Q: The target is a DUF4390 domain-containing protein from Gammaproteobacteria, possibly a single domain of it: MAVLLLLSFGAWAQAQRFEIRSAYIEPSEGVYQLNATLVFDLAEGARAAIREGSPLTLDLEIVLHRSRKYWLDENIATLGQQYELNFHALSERYLVRNLNSGEQNSYPTLDAALDSLRVISNLPILDESLVMPGSRHEISLRAHLDVRTMPDALRFIVFWANDWRQTSEWYTWSPQI

The starting design is a 63-residue minibinder: SDSVDAILEAFLKSLGKEDIDDPKEKAREILDSVPDDGEEGEKIKARVKELTKRYLGVDLDDD

The two are predicted to dock like this:
Amino acid sequence: MAVLLLLSFGAWAQAQRFEIRSAYIEPSEGVYQLNATLVFDLAEGARAAIREGSPLTLDLEIVLHRSRKYWLDENIATLGQQYELNFHALSERYLVRNLNSGEQNSYPTLDAALDSLRVISNLPILDESLVMPGSRHEISLRAHLDVRTMPDALRFIVFWANDWRQTSEWYTWSPQI
Amino acid sequence: SDSVDAILEAFLKSLGKEDIDDPKEKAREILDSVPDDGEEGEKIKARVKELTKRYLGVDLDDD
Repeated sequence: MAVLLLLSFGAWAQAQRFEIRSAYIEPSEGVYQLNATLVFDLAEGARAAIREGSPLTLDLEIVLHRSRKYWLDENIATLGQQYELNFHALSERYLVRNLNSGEQNSYPTLDAALDSLRVISNLPILDESLVMPGSRHEISLRAHLDVRTMPDALRFIVFWANDWRQTSEWYTWSPQI
Repeated sequence: SDSVDAILEAFLKSLGKEDIDDPKEKAREILDSVPDDGEEGEKIKARVKELTKRYLGVDLDDD
């Protein structure tokens, strides 16, 4: 006789977690480029704040690490990549700007702008000249999402709102390079 | 302003959809966390009382 364990409590209340679902690198023109897929969502409070002019930032923290069989591990680089999403009331469009490069794109809806942040494409992170033959390389990736409270009088909201500041777990892998 | 009101309402409406053990205690803690910024702070506190009544089902004025 099978005992059916009903654990319905967590299944219905389980919110989508902020996480990195996948990440990989590919070489292009002497540089390895990062591709990643993020999973996140925002509840209506944070979405309303964005529609009222509060910026959303997405920060990627990238740690490149090298180990050798007979030598100490080495941190090759720690990199930061930032994106900013803003609503522009005059045009009624959402702008997503890469703060490192200055590239930007506009979207007609918040969901379209958020979707663009869920997919990181062709981000240069590692010069091929830094790859050492015979070494194992590790890449660790972590994402931070932050909706800035505006105006300042509403700063107390961050203490009560879970989805206004989200941090993913580290995503670590050993690419074949 | 309209933006402050819209953000407060969306925040408290979203909070009211969560599973809250003691909604009145939570609403009071939220109210107490509002900065004391003179007239603007008092307007925000008044609005928080109204919105917690609407979305959390509590009445912070009956103590």

What is the site like?

A: It joins two largely helical stretches of the target. One includes Glu44, Gly45 and Glu52; the other includes Leu154, Arg155, Phe156, Ile157 and Trp160. All structures and outcomes here are computed predictions, untested by experiment.

Q: What does the first round, Ser14→Asp/Asp19→Glu/Ile44→Val, do for the binder?

A: It is expected to help, and is carried forward. In the first helix, Ser14 only grazes the target, whereas Asp14 hydrogen-bonds to the backbone of target Glu44 and Gly45; a carboxylate suits exposed backbone NH groups. In the third helix, Val44 keeps target Phe156 and trades Ala153 for Leu154. Binder loop residue 19 makes no lasting contact either way. The hydrogen bonds plausibly contribute, though this round does not isolate them.

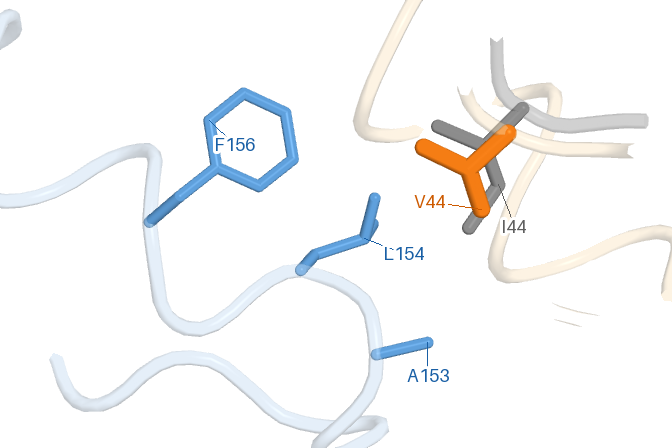
Ile44→Val, with the old side chain gray, the new one orange, and target Ala153, Leu154 and Phe156 blue. These views use one predicted model apiece and draw its polar contacts as dashes; a bond that most other predictions lack is treated as absent in the text.

Q: What about adding Ser3→Ala/Phe11→Trp/Lys43→Arg?

A: Predicted affinity increases, making this the best design so far. In the first helix, Phe11 touches target Ile157, Trp160 and Ala161, while Trp11 touches Phe156, Ile157 and Trp160; its broader ring may cover this hydrophobic patch better. Ala3 gives up a hydrogen bond to target Glu52 but stays against it, and binder position 43 remains outside the interface.

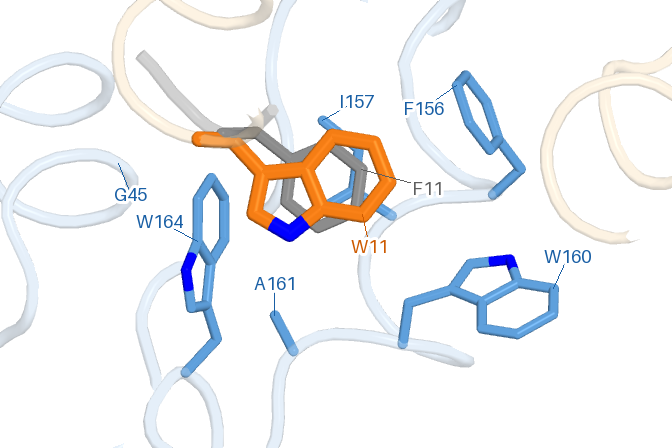
Phe11→Trp among target Phe156, Ile157, Trp160 and Ala161.

Q: And Asp14→Tyr/Asp37→Glu/Val44→Glu on that design?

A: This is predicted to weaken binding greatly, and is dropped. No reliable bound arrangement emerges, so explanations are tentative. Tyrosine removes the carboxylate that bonds to the target backbone, and glutamate at binder position 44 puts a charge where valine meets target Phe156.

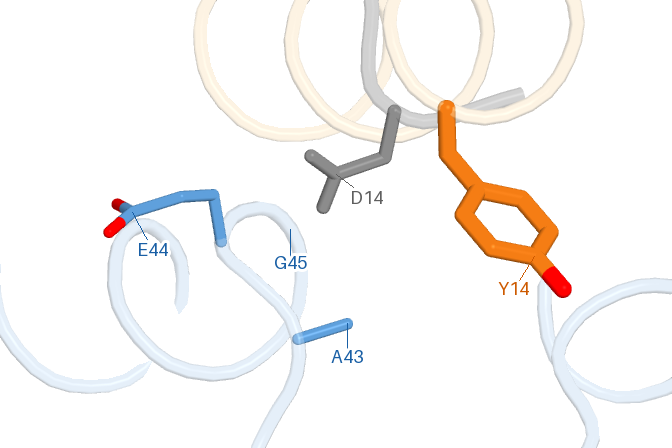
Asp14→Tyr laid onto the earlier pose, near target Ala43, Glu44 and Gly45.

Q: How does Ile30→Val/Ser33→Arg/Pro35→Ser fare?

A: It is predicted to bind far more weakly, and is set aside. In the second helix, Val30 still meets target Trp160. Arg33 reaches target Phe156 and Phe159 but lacks serine's hydrogen bond to Trp160. Ser35 loses proline's contacts with target Arg155 and Phe156, and binder Asp37 loses its salt bridge to Arg155, perhaps because the loop needs proline's rigidity.

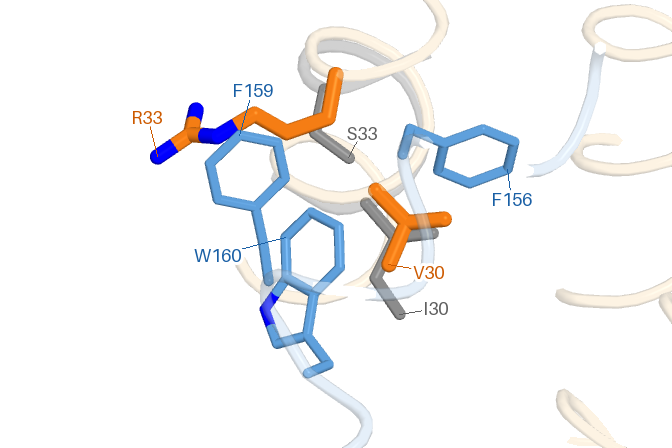
Ser33→Arg/Ile30→Val beside target Phe156, Phe159 and Trp160.

Q: What happens with Leu8→Phe/Trp11→Ile/Asp14→His?

A: Predicted affinity decreases sharply, so none is kept. The binder shifts, and position 8 moves from target Leu154 to Phe156. Ile11 touches target Gly45 and Trp160 but not Phe156 or Ile157, while His14 rests on target Glu44 without the backbone hydrogen bonds. The first helix appears less well anchored.

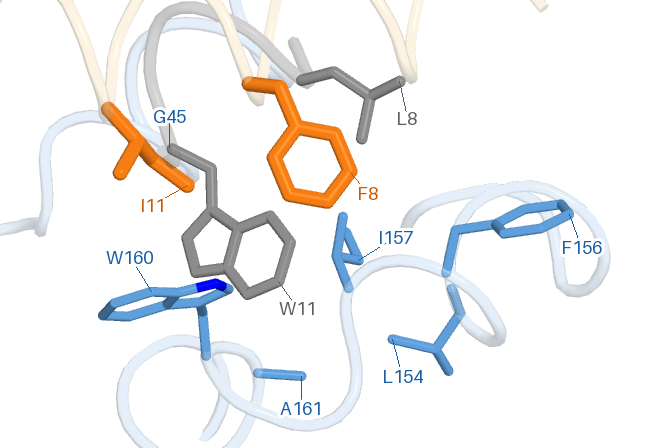
Trp11→Ile/Leu8→Phe with target Gly45, Leu154, Phe156, Ile157 and Trp160.

Q: What of Glu25→Lys/Ile30→Ala/Pro35→Gly?

A: That is expected to hurt badly, and is discarded. Ala30 touches target Phe156 as well as Trp160, but binder Glu29 and Ser33 let go of Trp160. Flexible Gly35 loses proline's hold on target Arg155 and Phe156, suggesting a loosened helix and loop. Binder position 25 has no steady partner before or after.

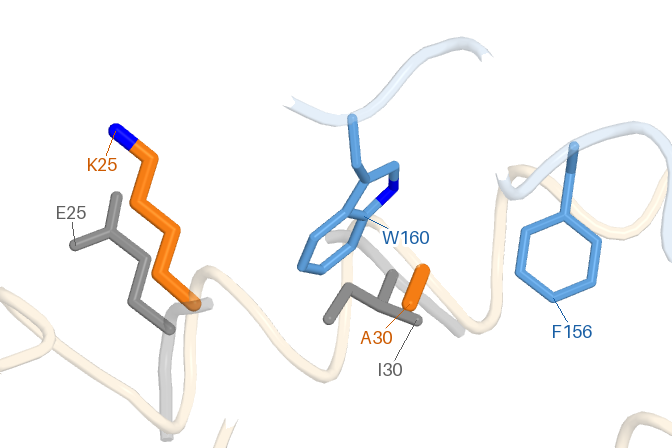
Ile30→Ala/Glu25→Lys, shown with target Phe156 and Trp160.

Q: And Leu8→Pro/Ala10→Val/Glu29→Ala?

A: The set is predicted to be very harmful, and is not retained. The original residues touch target Leu154, Glu44 and Trp160, respectively; the variant cannot be placed reliably. Proline may disrupt the first helix, since it lacks the backbone NH that helical hydrogen bonding needs.

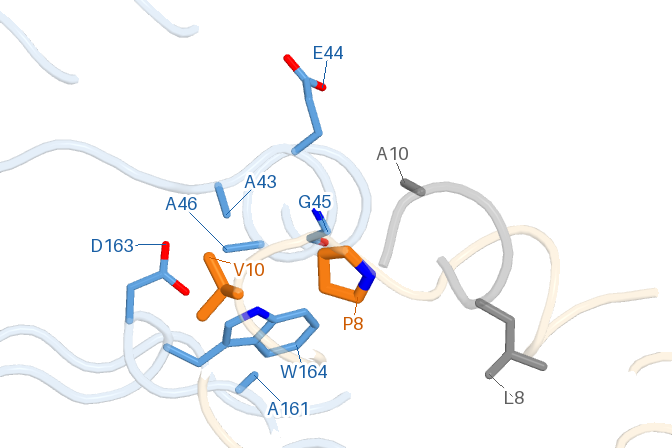
Ala10→Val/Leu8→Pro overlaid on the earlier pose, with target Glu44, Gly45, Ala161 and Trp164.

Q: What does Trp11→Phe/Asp14→Ile/Val44→Lys do?

A: It is predicted to weaken binding severely, and is left behind. Its new contacts are uncertain. Isoleucine cannot reproduce aspartate's side-chain hydrogen bonds, phenylalanine offers less aromatic surface, and lysine brings charge to a position facing target Phe156. Any of these could contribute.

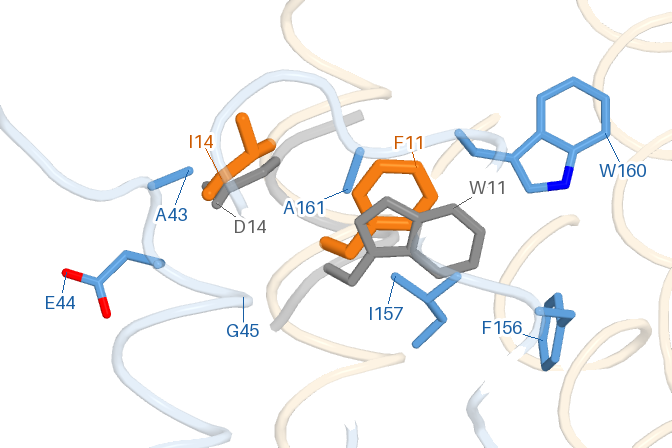
Trp11→Phe/Asp14→Ile on the earlier pose, near target Glu44, Gly45, Phe156 and Trp160.

Q: How about Leu8→Val/Ile30→Trp/Glu40→Leu?

A: Predicted affinity decreases steeply, so the best design so far stands. The old side chains meet target Leu154, Trp160 and Ala153, respectively, and no dependable complex forms in the prediction with the new ones. Tryptophan may be too bulky at binder position 30, and valine favors helices less than leucine does.

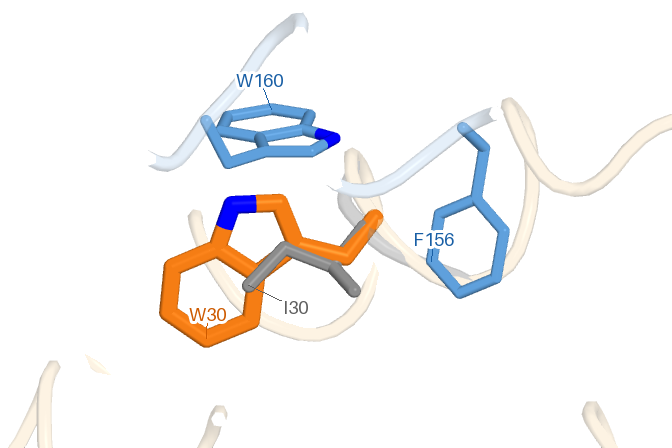
Ile30→Trp superimposed on the earlier pose, beside target Phe156 and Trp160.

Q: What comes of Leu8→Arg/Ala10→Arg/Lys26→Arg?

A: These replacements are expected to hurt greatly, and are dropped. The binder's placement becomes unclear. Long, charged arginines may fit poorly where Leu8 meets target Leu154 and small Ala10 sits against target Glu44, despite that glutamate's opposite charge. Arg26 preserves the charge of a lysine that touches target Trp160.

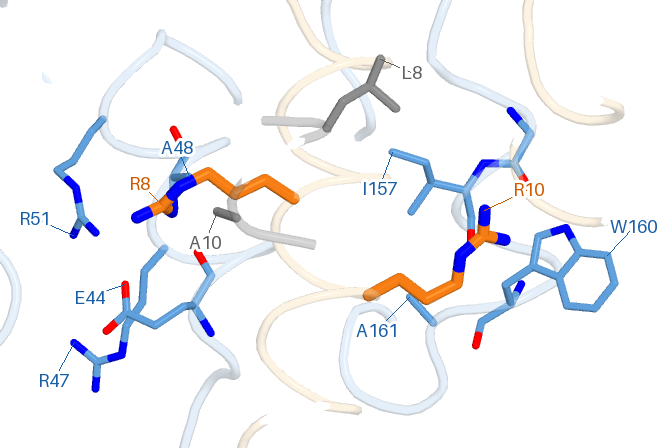
Leu8→Arg/Ala10→Arg on the earlier pose, with target Glu44, Arg47, Arg51 and Phe156.

Q: And Glu9→Asp/Leu12→Trp/Lys17→Gln?

A: This variant is predicted to bind more tightly, and becomes the best design so far. None of these first-helix positions steadily touches the target, before or after. Elsewhere, binder Ile7 gains target Trp164, Trp11 gains target Ala161 and Asp14 gains target Ala43, while Lys26 leaves target Trp160. The helix may settle differently, but the contacts offer no direct explanation.

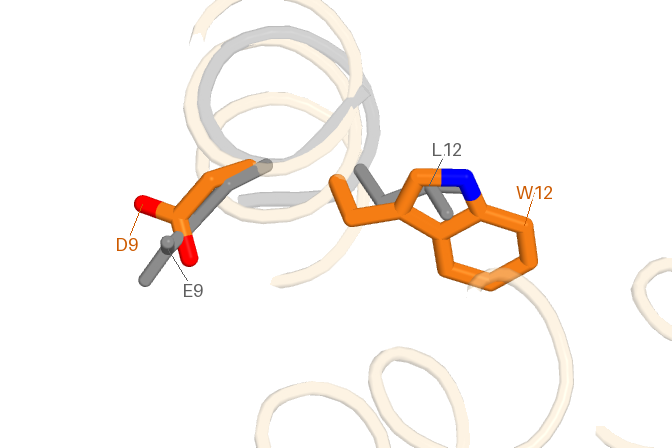
Glu9→Asp/Leu12→Trp, with no target residue close enough to draw.

Q: From there, what does Trp11→Phe/Arg43→Lys/Val44→Ile do?

A: Restoring these starting residues is predicted to be harmful, so they are not adopted. Phe11 keeps target Ile157, Trp160 and Ala161 but loses Phe156. Ile44 touches target Ala153 in place of Leu154, and binder position 43 still has no partner. Either change in hydrophobic packing could account for the decline.

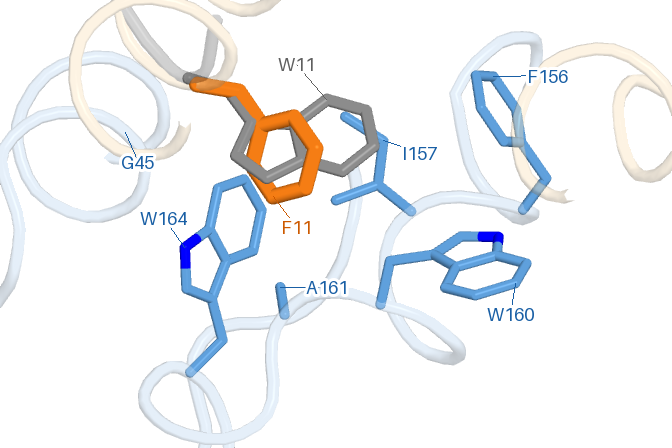
Trp11→Phe among target Phe156, Ile157, Trp160 and Ala161.

Q: What about Trp11→Phe/Asp14→Ser/Val44→Ile?

A: It is predicted to bind much more weakly, and is discarded. Binder positions 11 and 44 change contacts as in the previous round, and Ser14 also loses the backbone hydrogen bonds to target Glu44 and Gly45. The larger drop points to a role for Asp14, although the two variants also differ at binder position 43.

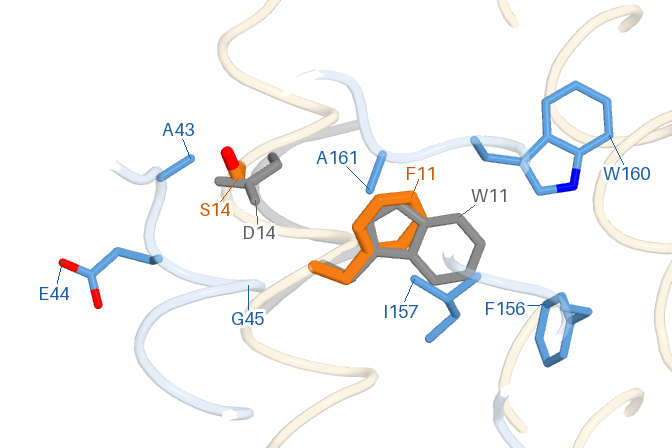
Trp11→Phe/Asp14→Ser with target Glu44, Gly45, Phe156 and Trp160.

Q: How does Val4→Ile/Pro35→Ser/Asp37→Ala turn out?

A: Predicted affinity decreases, and the set is not kept. Ile4 touches target Pro151 and Leu154 just as valine does. The likelier cost lies in the binder's loop, where Ser35 loses target Arg155 and Phe156, and Ala37 cannot form the salt bridge to Arg155.

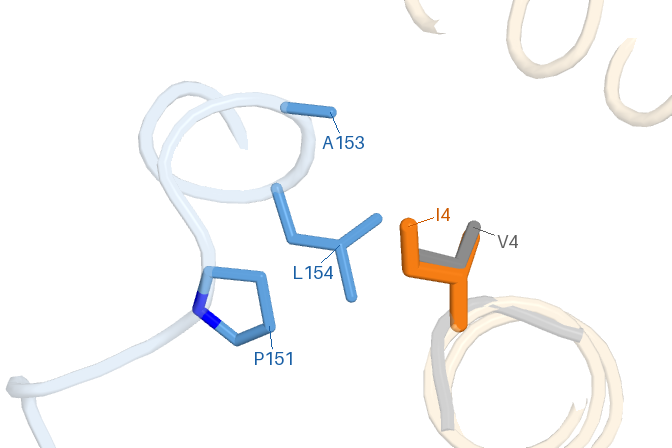
Val4→Ile near target Pro151, Ala153 and Leu154.

Q: And Ala3→Glu/Ala6→Met/Ile7→Trp?

A: The combination is expected to hurt severely, and is set aside. It yields no trustworthy pose. Both alanines lie against target Glu52, which could repel Glu3. Binder Ile7 nestles among target Ala48, Ala49, Glu52, Leu154 and Trp164, where tryptophan may simply lack room.

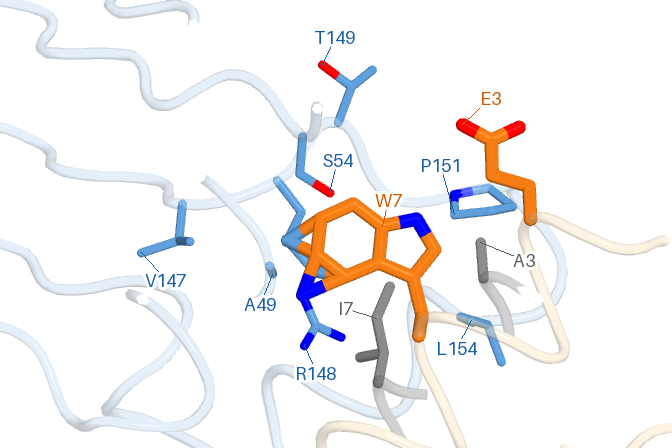
Ile7→Trp/Ala3→Glu laid onto the earlier pose, with target Ala49, Pro151 and Leu154.

Q: What follows from Ala3→Asp/Trp11→Phe/Asp14→Ile?

A: It is predicted to weaken binding greatly, and goes no further. With the new geometry unresolved, plausible causes are an acid beside target Glu52, a smaller ring by target Phe156, and the loss of binder Asp14's hydrogen bonds.

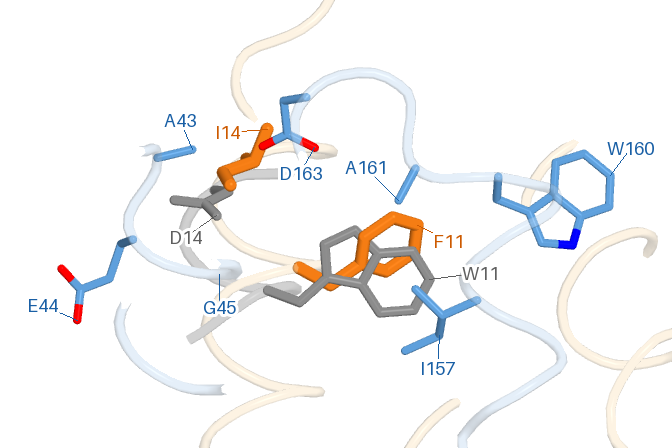
Trp11→Phe/Asp14→Ile overlaid on the earlier pose, near target Glu44, Gly45, Ile157 and Trp160.

Q: What about Glu29→Phe/Asp37→Ile/Glu40→Asp?

A: This is predicted to be very harmful, and is dropped. Phe29 loses glutamate's contact with target Trp160, so the added ring brings no stacking there. Ile37 touches target Ala153 but forfeits the Arg155 salt bridge, and the shorter Asp40 now only brushes Ala153. The new nonpolar contact apparently cannot offset these losses.

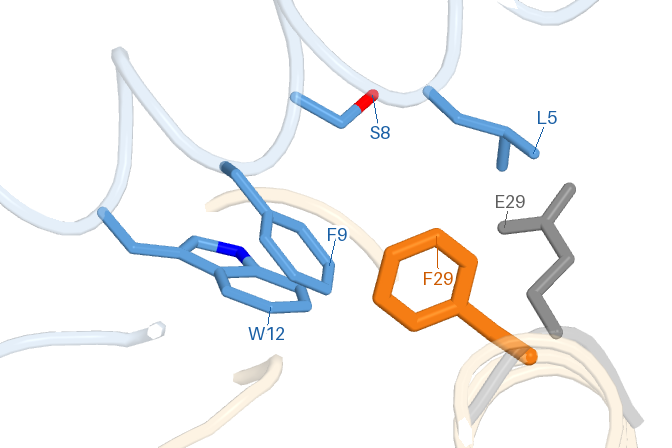
Glu29→Phe, with the old binder laid onto the new pose, and target Leu5, Ser8, Phe9 and Trp12.

Q: And Asp14→Leu/Pro35→Gly/Glu40→Lys?

A: Predicted affinity decreases sharply, leaving the best design so far unchanged. The new contacts cannot be assigned with confidence. Leucine removes the group that bonds to the target backbone, glycine removes the ring resting on target Arg155 and Phe156, and lysine reverses the charge beside target Ala153.

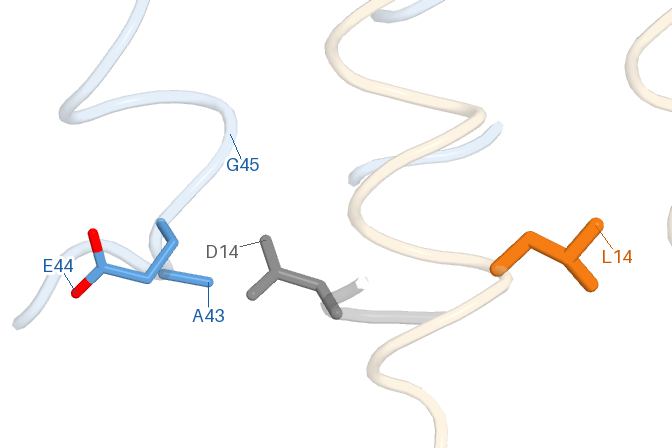
Asp14→Leu on the earlier pose, beside target Ala43, Glu44 and Gly45.

Q: Which design is best overall?

A: The one combining Ser14→Asp/Asp19→Glu/Ile44→Val, Ser3→Ala/Phe11→Trp/Lys43→Arg and Glu9→Asp/Leu12→Trp/Lys17→Gln: SDAVDAILDAWWKDLGQEEIDDPKEKAREILDSVPDDGEEGERVKARVKELTKRYLGVDLDDD

It is predicted to bind far more tightly than the starting design, with a confidently modelled interface.

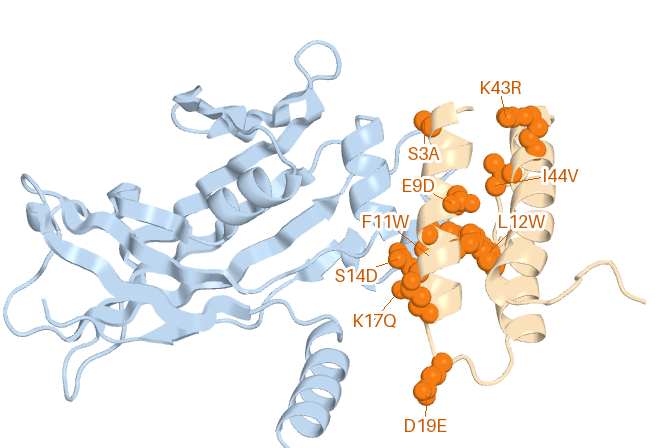
The whole final complex, with the target pale blue, the binder pale orange, and side chains that differ from the start as orange spheres.

Q: So what does this target want from a binder?

A: The predictions favor a hydrophobic center with polar anchors at its edges. On the first helix, that means tryptophan at 11 against target Phe156, Ile157 and Trp160, aliphatic Val4, Ile7 and Leu8 around target Leu154, and small residues at 3, 6 and 10. Aspartate at 14 supplies hydrogen bonds to the backbone of target Glu44 and Gly45.

Further along the binder, they favor Glu29, Ile30 and Ser33 around target Trp160, Pro35 against target Arg155 and Phe156, and Asp37 paired with that arginine. On the third helix, Glu40 meets target Ala153, and compact, nonpolar Val44 meets target Leu154 and Phe156.

Because the replacements come in groups, each individual preference is an inference. With that caution, the predictions argue against charge at binder positions 8 or 44, acids at 3, bulky rings at 7 or 30, proline within the first helix, and giving up Asp14, Pro35 or the Asp37 salt bridge.